# Nanobody substitutions against acyl carrier protein

The target is acyl carrier protein from unclassified Betaproteobacteria.

Target sequence: MANELQQKIQRFILENYLFTDDPAALSPDESLLKQGIVDSTGMMQIIAFIEEELGVPVADEEMIPENLESVNKIVRFALSKLQTA

Starting nanobody, numbered sequentially along the chain: QVQLQESGGGLVQPGGSLRLSCAASGLSISPNRMSWYRQAPGKERELVATTVFAVDITQYADSVKGRFTISRDNAKNTVSLQMNSLKPEDTAVYYCNLVIVRRRIYSEYWGQGTQVTVSS

This is the structural model for those sequences.
């Protein structure tokens, strides 16, 4: 469950921002912004992808590094939204 | 015009089982998520179970884990809730909920509800 969601998020980033299908090109714990993998516009596109994959809304005040900084943090945040839906 | 219709509610003894069904009609696109909620008299509506369509994720409220099972039939846009080992505290109106999200536009739909009563 969480692994499938992690893989989809990782693949989305790999394909759209790193232009590769190699999973080794992106660590799920590394910072997307600090490593320059995505900019703030790219983060909004990742958020929109999450909203459509899970059918959950992400509020502006939830768009913080604690929730969104890495693939693993995004997965944990997204799953938490399903529990409080 | 999207419409949700719940069925399968009724009166049942403690320890018994019921199967709820929710049929969605009027959909022009596939939903992103379907859920069951319940509301007991004098209490707030609470999430019972949810199923996501794009990934294989289901989630349950702690109070129903191991007793309730959500399932879906994507061809008919139908979700079901199998409720086993029912307890008096499961007494509530059960509502089907459906979510469509496209380009950050969130559309949410609710059924009219079906009564479940667990009483000796």
């Amino acid at each position: 469950m969480a692994n499938e969601l992690q893989q989809k998020i990782q693949r989305f980033i790999l394909e759209n921002y790193l232009f590769t299908d190699d999973p080794a090109a992106l660590s799920p714990d590394e910072s997307l912004l600090k490593q320059g993998i995505v900019d703030s516009t790219g983060m909004m596109q990742i958020i929109a992808f999450i909203e459509e994959e899970l059918g959950v809304p992400v509020a502006d005040e939830e768009m913080i590094p604690e929730n969104l900084e890495s693939v693993n943090k995004i997965v944990r945040f997204a799953l938490s939204k399903l529990q409080t839906a | 015009q999207v419409q949700l219709q719940e069925s399968g509610g009724g009166l049942v003894q403690p320890g018994g089982s019921l199967r709820l069904s929710c049929a969605a009609s009027g959909l022009s696109i596939s939903p992103n998520r379907m859920s069951w909620y319940r509301q007991a008299p004098g209490k707030e509506r609470e999430l019972v179970a949810t199923t996501v369509f794009a990934v294989d994720i289901t989630q349950y409220a702690d109070s129903v884990k191991g007793r309730f099972t959500i399932s879906r039939d994507n061809a008919k846009n139908t979700v079901s809730l199998q409720m086993n080992s029912l307890k008096p505290e499961d007494t509530a109106v059960y509502y089907c909920n459906l979510v469509i999200v496209r380009r950050r536009i969130y559309s949410e739909y609710w059924g009219q509800g079906t009564q479940v009563t667990v009483s000796s």

All structures and outcomes here are model predictions, and none is an experimental measurement.

## V52T + V101N

The binder's V52, in CDR2, rests against target L54 and L82. Its V101, in CDR3, lies on target E51, E52 and G55. How does a variant with polar residues at both sites compare with the parent, the best design so far?

Prediction: The modelled interaction gets weaker, so the parent stays. T52 still meets both leucines, but N101 only grazes the target, and binder R104 loses target A48. Both sites probably prefer nonpolar side chains.

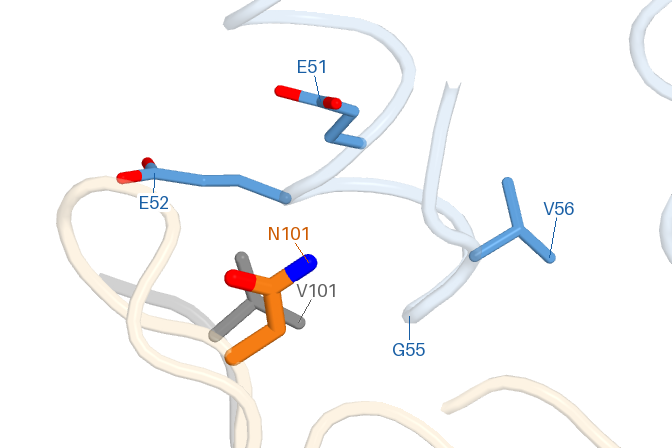
V101N near target E51, E52, G55 and V56, with the old side chain gray, the new one orange and the target blue. Only one of the repeated predictions is pictured each time, with dashes for its possible hydrogen bonds; some don't hold up in repeat predictions, and the text doesn't count them.

## A54G + R102Y

Binder A54 touches target E53 and hydrogen-bonds through its backbone to target K8. Binder R102 just brushes target E52. What do glycine and tyrosine change?

Prediction: Predicted binding is about the same, and the parent is kept. G54 retains the backbone bond but loses E53, Y102 makes no lasting contact, and binder R103 loses its bond to target E52. Neither replaced side chain appears essential.

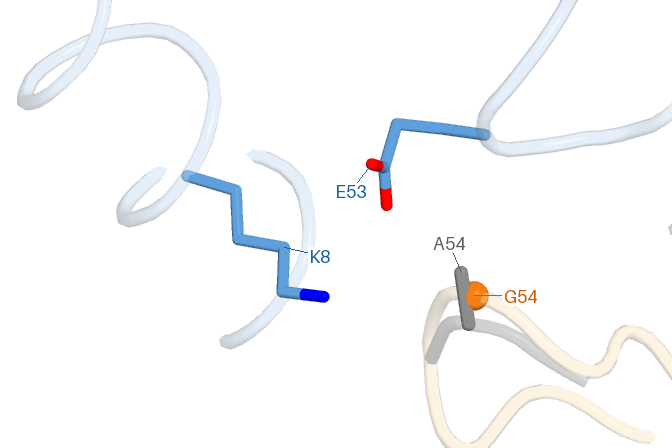
A54G beside target K8 and E53.

## V55E + R103E

Binder V55 sits against target E4 and K8, while binder R103 hydrogen-bonds through its backbone to target E52. What happens when both become glutamate?

Prediction: This variant is expected to be a much weaker binder and is dropped. It has no reliable placement on the target. Added negative charge near target E4 and E52 plausibly causes repulsion.

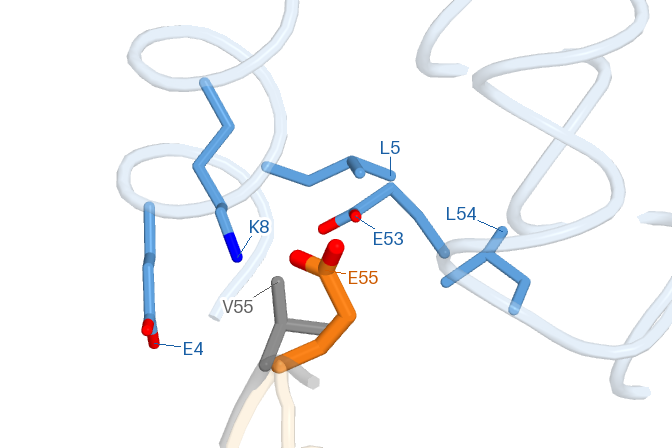
V55E laid onto the parent's pose, near target E4, L5, K8, E53 and L54.

## V101I + R103Y

Binder V101 covers target E51, E52 and G55, and the backbone of binder R103 bonds to E52. How do isoleucine and tyrosine fare here?

Prediction: The modelled interaction gets stronger, and this variant becomes the parent. I101 touches target E51, G55, V56 and P57, while binder Y106 gives up V56. Y103 keeps the backbone bond. Isoleucine's extra carbon may cover the nonpolar loop better, though either substitution could supply the gain.

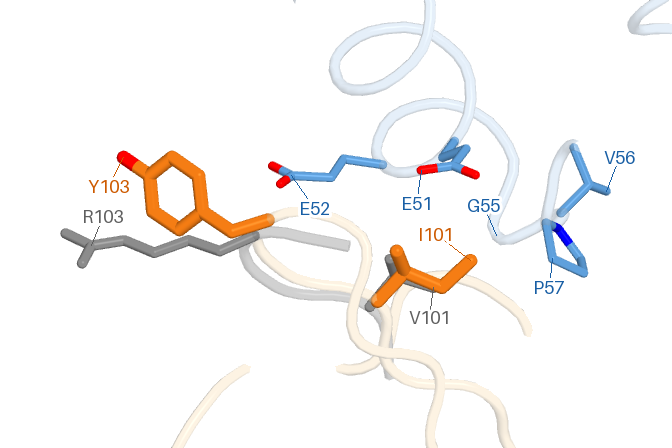
V101I + R103Y with target E51, E52, G55, V56 and P57.

## N32G + D56F

In CDR1, binder N32 hydrogen-bonds to the backbone of target E52. The backbone of binder D56 bonds to target E4. What follows from shrinking one and making the other aromatic?

Prediction: Predicted binding is weaker, and neither substitution is kept. G32 has no stable contact, F56 leans on E4 without the bond, and binder V55 loses E4. The ring probably cannot make up for the missing hydrogen bonds.

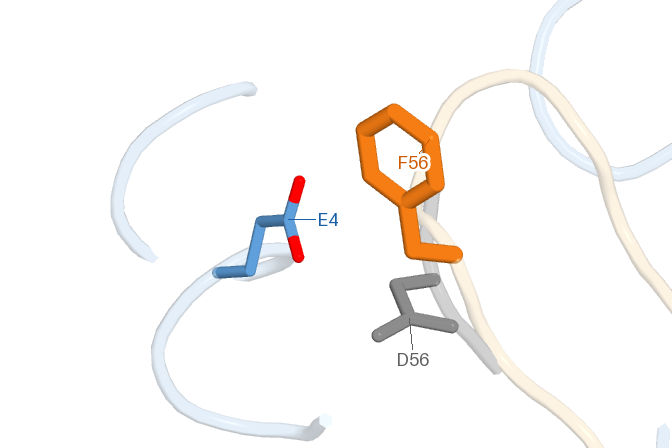
D56F next to target E4.

## N32D + I101R

Binder N32 bonds to the backbone of target E52, and binder I101 lies across target E51 and the G55–P57 loop. What is the effect of charging both positions?

Prediction: The modelled interaction gets far weaker, with no dependable pose, so the parent stands. Aspartate lacks asparagine's hydrogen-bond donor and brings negative charge toward an acidic patch. Arginine may also fit poorly on the nonpolar loop, despite the glutamates nearby.

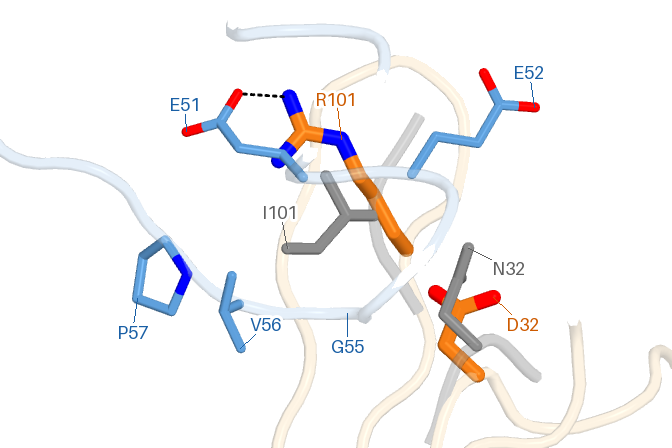
I101R + N32D with target E51, E52, G55, V56 and P57.

## I101T + Y106V

Binder I101 and Y106 both touch target P57, and I101 also reaches E51, G55 and V56. How do smaller, branched side chains compare?

Prediction: A much weaker binder is expected, and the variant is set aside. Its position on the target is uncertain. Shortening both residues likely uncovers P57, and threonine adds a hydroxyl where hydrocarbon seems preferred.

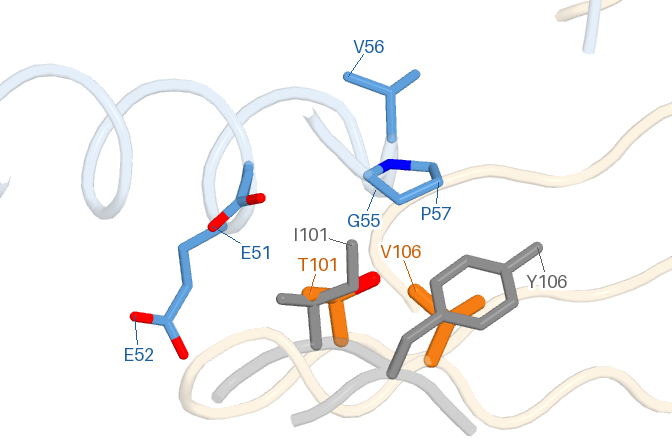
I101T + Y106V near target E51, E52, G55, V56 and P57.

## I57P + R102L

Binder I57 contacts target M1 and L82, whereas binder R102 only skims target E52. What do proline and leucine do?

Prediction: Predicted binding is much weaker, no trustworthy pose emerges, and the parent remains. Position 102 accepted tyrosine earlier, so suspicion falls on the proline. It has less reach than isoleucine and no backbone NH, and may distort CDR2.

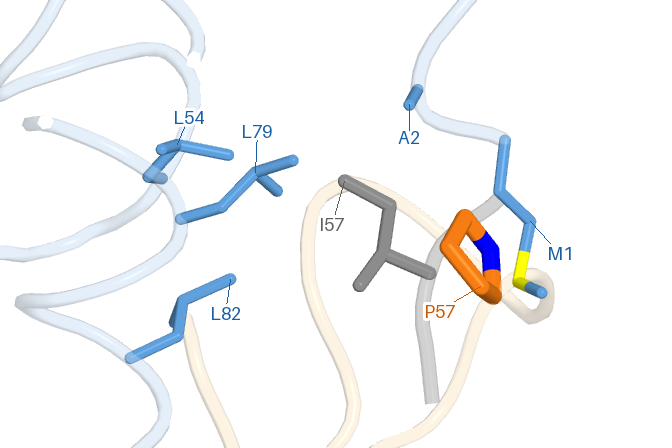
I57P laid onto the parent's pose, among target M1, A2, L54, L79 and L82.

## V55H + I57W

Binder V55 meets target E4 and K8, and binder I57 meets target M1 and L82. What comes of putting aromatic rings at both?

Prediction: The variant is expected to be a far weaker binder and goes no further. The model cannot settle on a placement. The rings may be too bulky for the space between CDR2 and the target's helices.

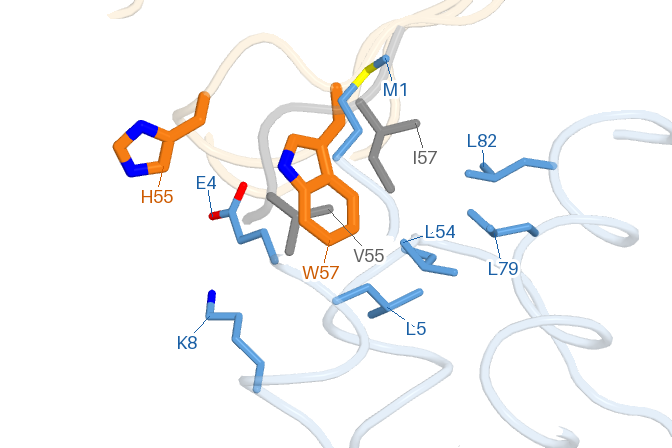
I57W + V55H laid onto the parent's pose, with target M1, E4, L5, K8, L54, L79 and L82.

## R33H + Y106F

Binder R33 lies against target G55 and hydrogen-bonds to its backbone. Binder Y106 rests on target P57. How do histidine and phenylalanine perform?

Prediction: The modelled interaction gets much weaker and the pose becomes unreliable, leaving the parent in place. Phenylalanine preserves the ring, so the likelier cause is that histidine cannot reach G55 as arginine does. A role for the tyrosine hydroxyl remains possible.

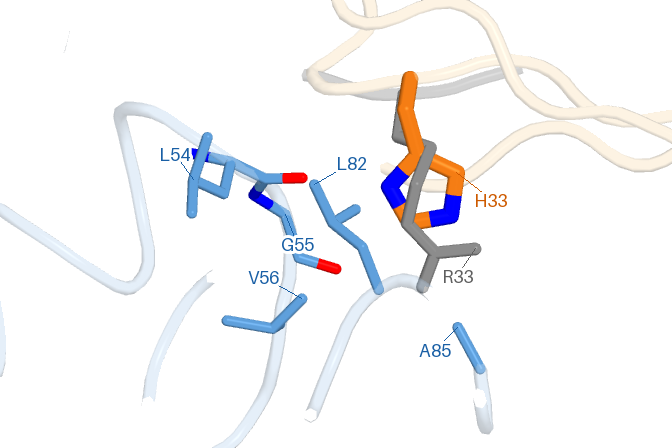
R33H near target L54, G55, V56, L82 and A85.

## V52F + I57S

Binder V52 and I57 share target L82, with V52 also on L54 and I57 on M1. What if the first grows and the second shrinks?

Prediction: Predicted binding is far weaker, without a credible pose, and both substitutions are discarded. Phenylalanine may crowd the target's leucines, while serine removes hydrocarbon that covers them.

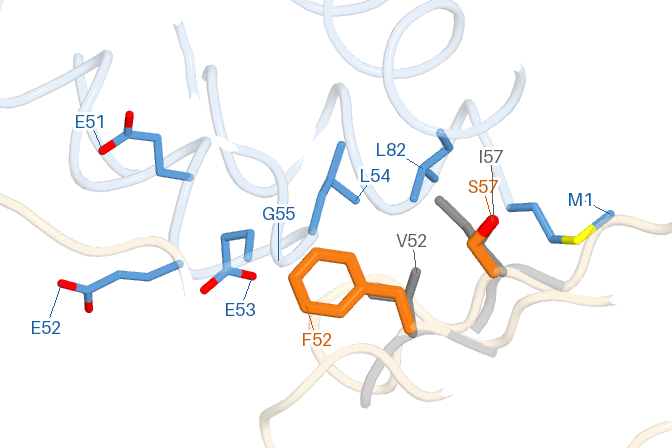
V52F + I57S laid onto the parent's pose, beside target M1, E51, E52, E53, L54, G55 and L82.

## A54G + Q59S

Binder A54 touches target E53 and bonds to K8. Binder Q59 lies along target L82 and Q83 and hydrogen-bonds to the Q83 backbone. What does trimming both do?

Prediction: This is expected to be a weaker binder, so the parent continues. G54 keeps only the K8 bond, S59 has no persistent contact, and binder V55 and D56 lose target E4. Since A54G appeared in a neutral variant earlier, serine's short reach is the more probable cause.

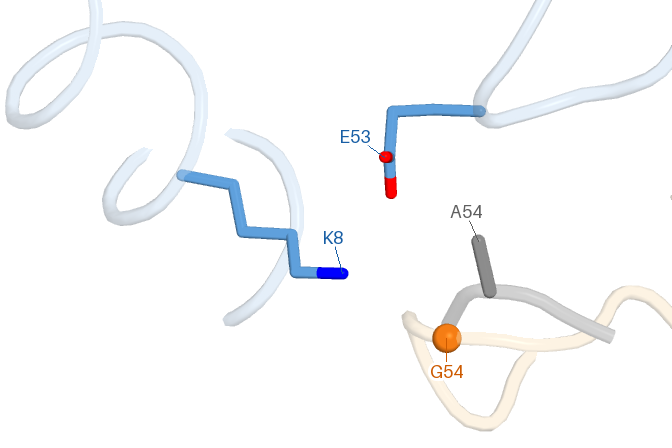
A54G with target K8 and E53.

## V52N + D56W

Binder V52 nestles against target L54 and L82, and binder D56 makes a backbone bond to target E4. How do asparagine and tryptophan compare?

Prediction: The modelled interaction gets far weaker, no convincing arrangement is found, and the variant is not kept. A polar amide likely suits the leucines poorly. Tryptophan may disturb the E4 bond, which also vanished in the variant carrying D56F.

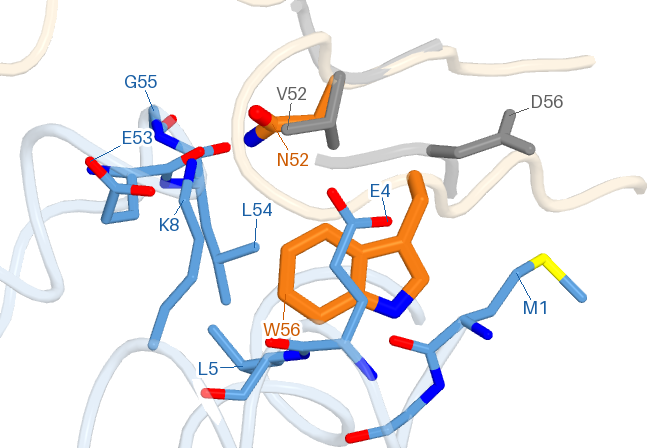
D56W + V52N laid onto the parent's pose, near target M1, A2, E4, L5, K8, E53, L54 and G55.

## Y103R + R104L

Binder Y103 bonds through its backbone to target E52. Binder R104 lies along target M44, A48 and E51, forms a salt bridge with E51 and hydrogen-bonds to the V58 backbone. What happens if the arginine moves back one place, with leucine filling in?

Prediction: Predicted binding is much weaker, the pose is in doubt, and the parent is retained. The starting design accommodates R103, which points to R104L. Leucine can form neither the salt bridge nor the side-chain hydrogen bond.

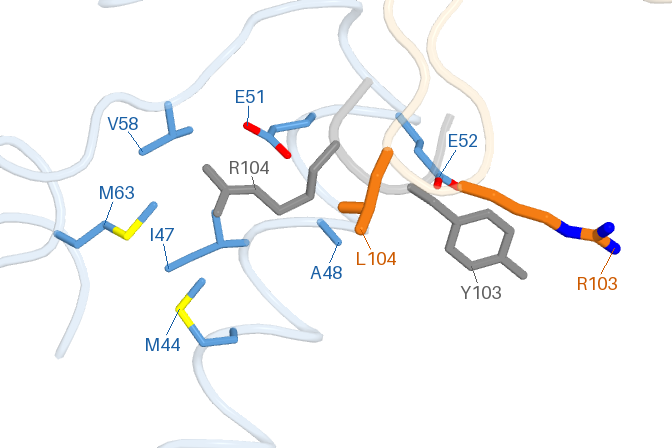
R104L + Y103R with target M44, I47, A48, E51, E52, V58 and M63.

## S28T + E108D

Neither binder S28, in CDR1, nor binder E108, in CDR3, touches the target consistently. What do these conservative substitutions bring?

Prediction: The variant is expected to be a stronger binder and takes over as the parent. T28 and D108 make no stable target contact either, so the contacts do not explain the gain.

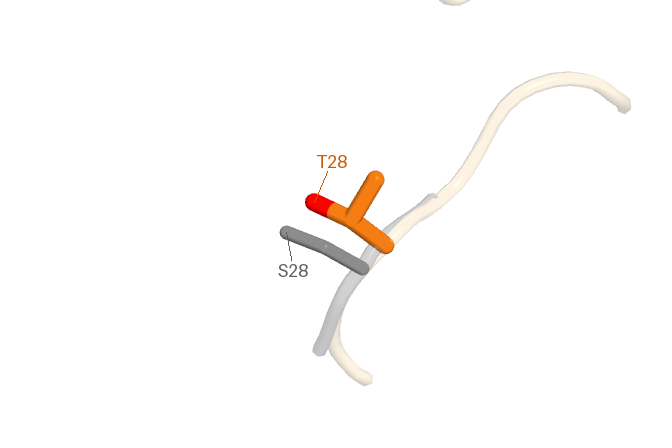
S28T, with no target residue close enough to be drawn.

## I29V + V52P

Binder I29, in CDR1, has no lasting target contact, while binder V52 sits on target L54 and L82. What results from valine at 29 and proline at 52?

Prediction: The modelled interaction gets much stronger, and both substitutions are carried forward. V29 stays off the target, and P52 keeps both leucines. Binder I57 gains target L79 and framework L47 gains target A85, although binder Q59 loses its hydrogen bond. Compact, nonpolar proline may hold CDR2 in a suitable shape, but its effect is not separated from that of I29V.

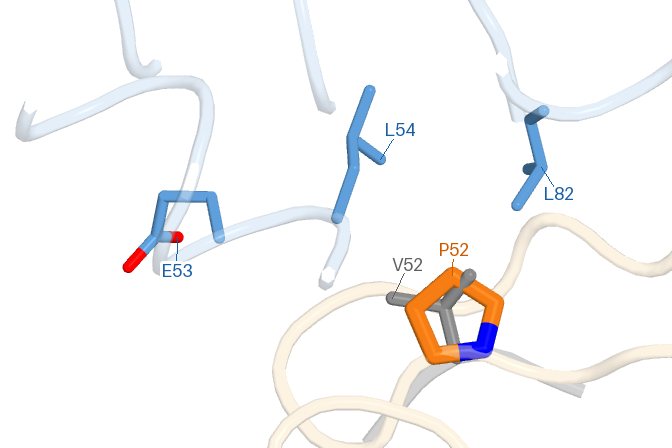
V52P beside target E53, L54 and L82.

## The resulting design

The best design carries S28T + I29V + V52P + V101I + R103Y + E108D. Its modelled interface is confident, and predicted binding is much stronger than at the start.

Final sequence: QVQLQESGGGLVQPGGSLRLSCAASGLTVSPNRMSWYRQAPGKERELVATTPFAVDITQYADSVKGRFTISRDNAKNTVSLQMNSLKPEDTAVYYCNLVIIRYRIYSDYWGQGTQVTVSS

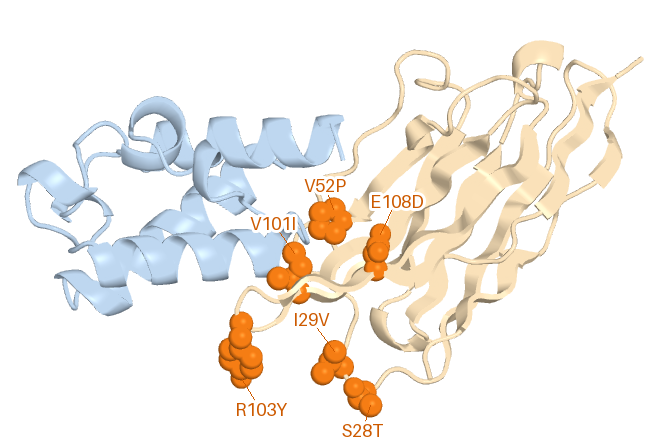
The whole final complex, with the target pale blue, the binder pale orange and side chains that differ from the start as orange spheres.

## What this target wants

Because substitutions come in pairs, preferences at single positions are inferences. The predictions favor compact nonpolar residues in CDR2: binder P52 and I57 on the patch formed by target L5, L54, L79 and L82, and V55 against target E4 and K8. Binder Q59 supplies the length to reach target Q83.

Over the target's G55–P57 loop, they favor an aliphatic residue at binder position 101 and tyrosine at 106. Binder N32 and R33 provide hydrogen bonds to the target backbone, and R104 pairs with target E51. Binder positions 54, 56 and 103 bond through their own backbones, so loop shape probably matters there.

The predictions disfavor polar residues at binder positions 52 and 101, bulky rings at 52 and 55–57, proline or serine at 57, added negative charge facing the target's glutamates, and replacing R33 or R104.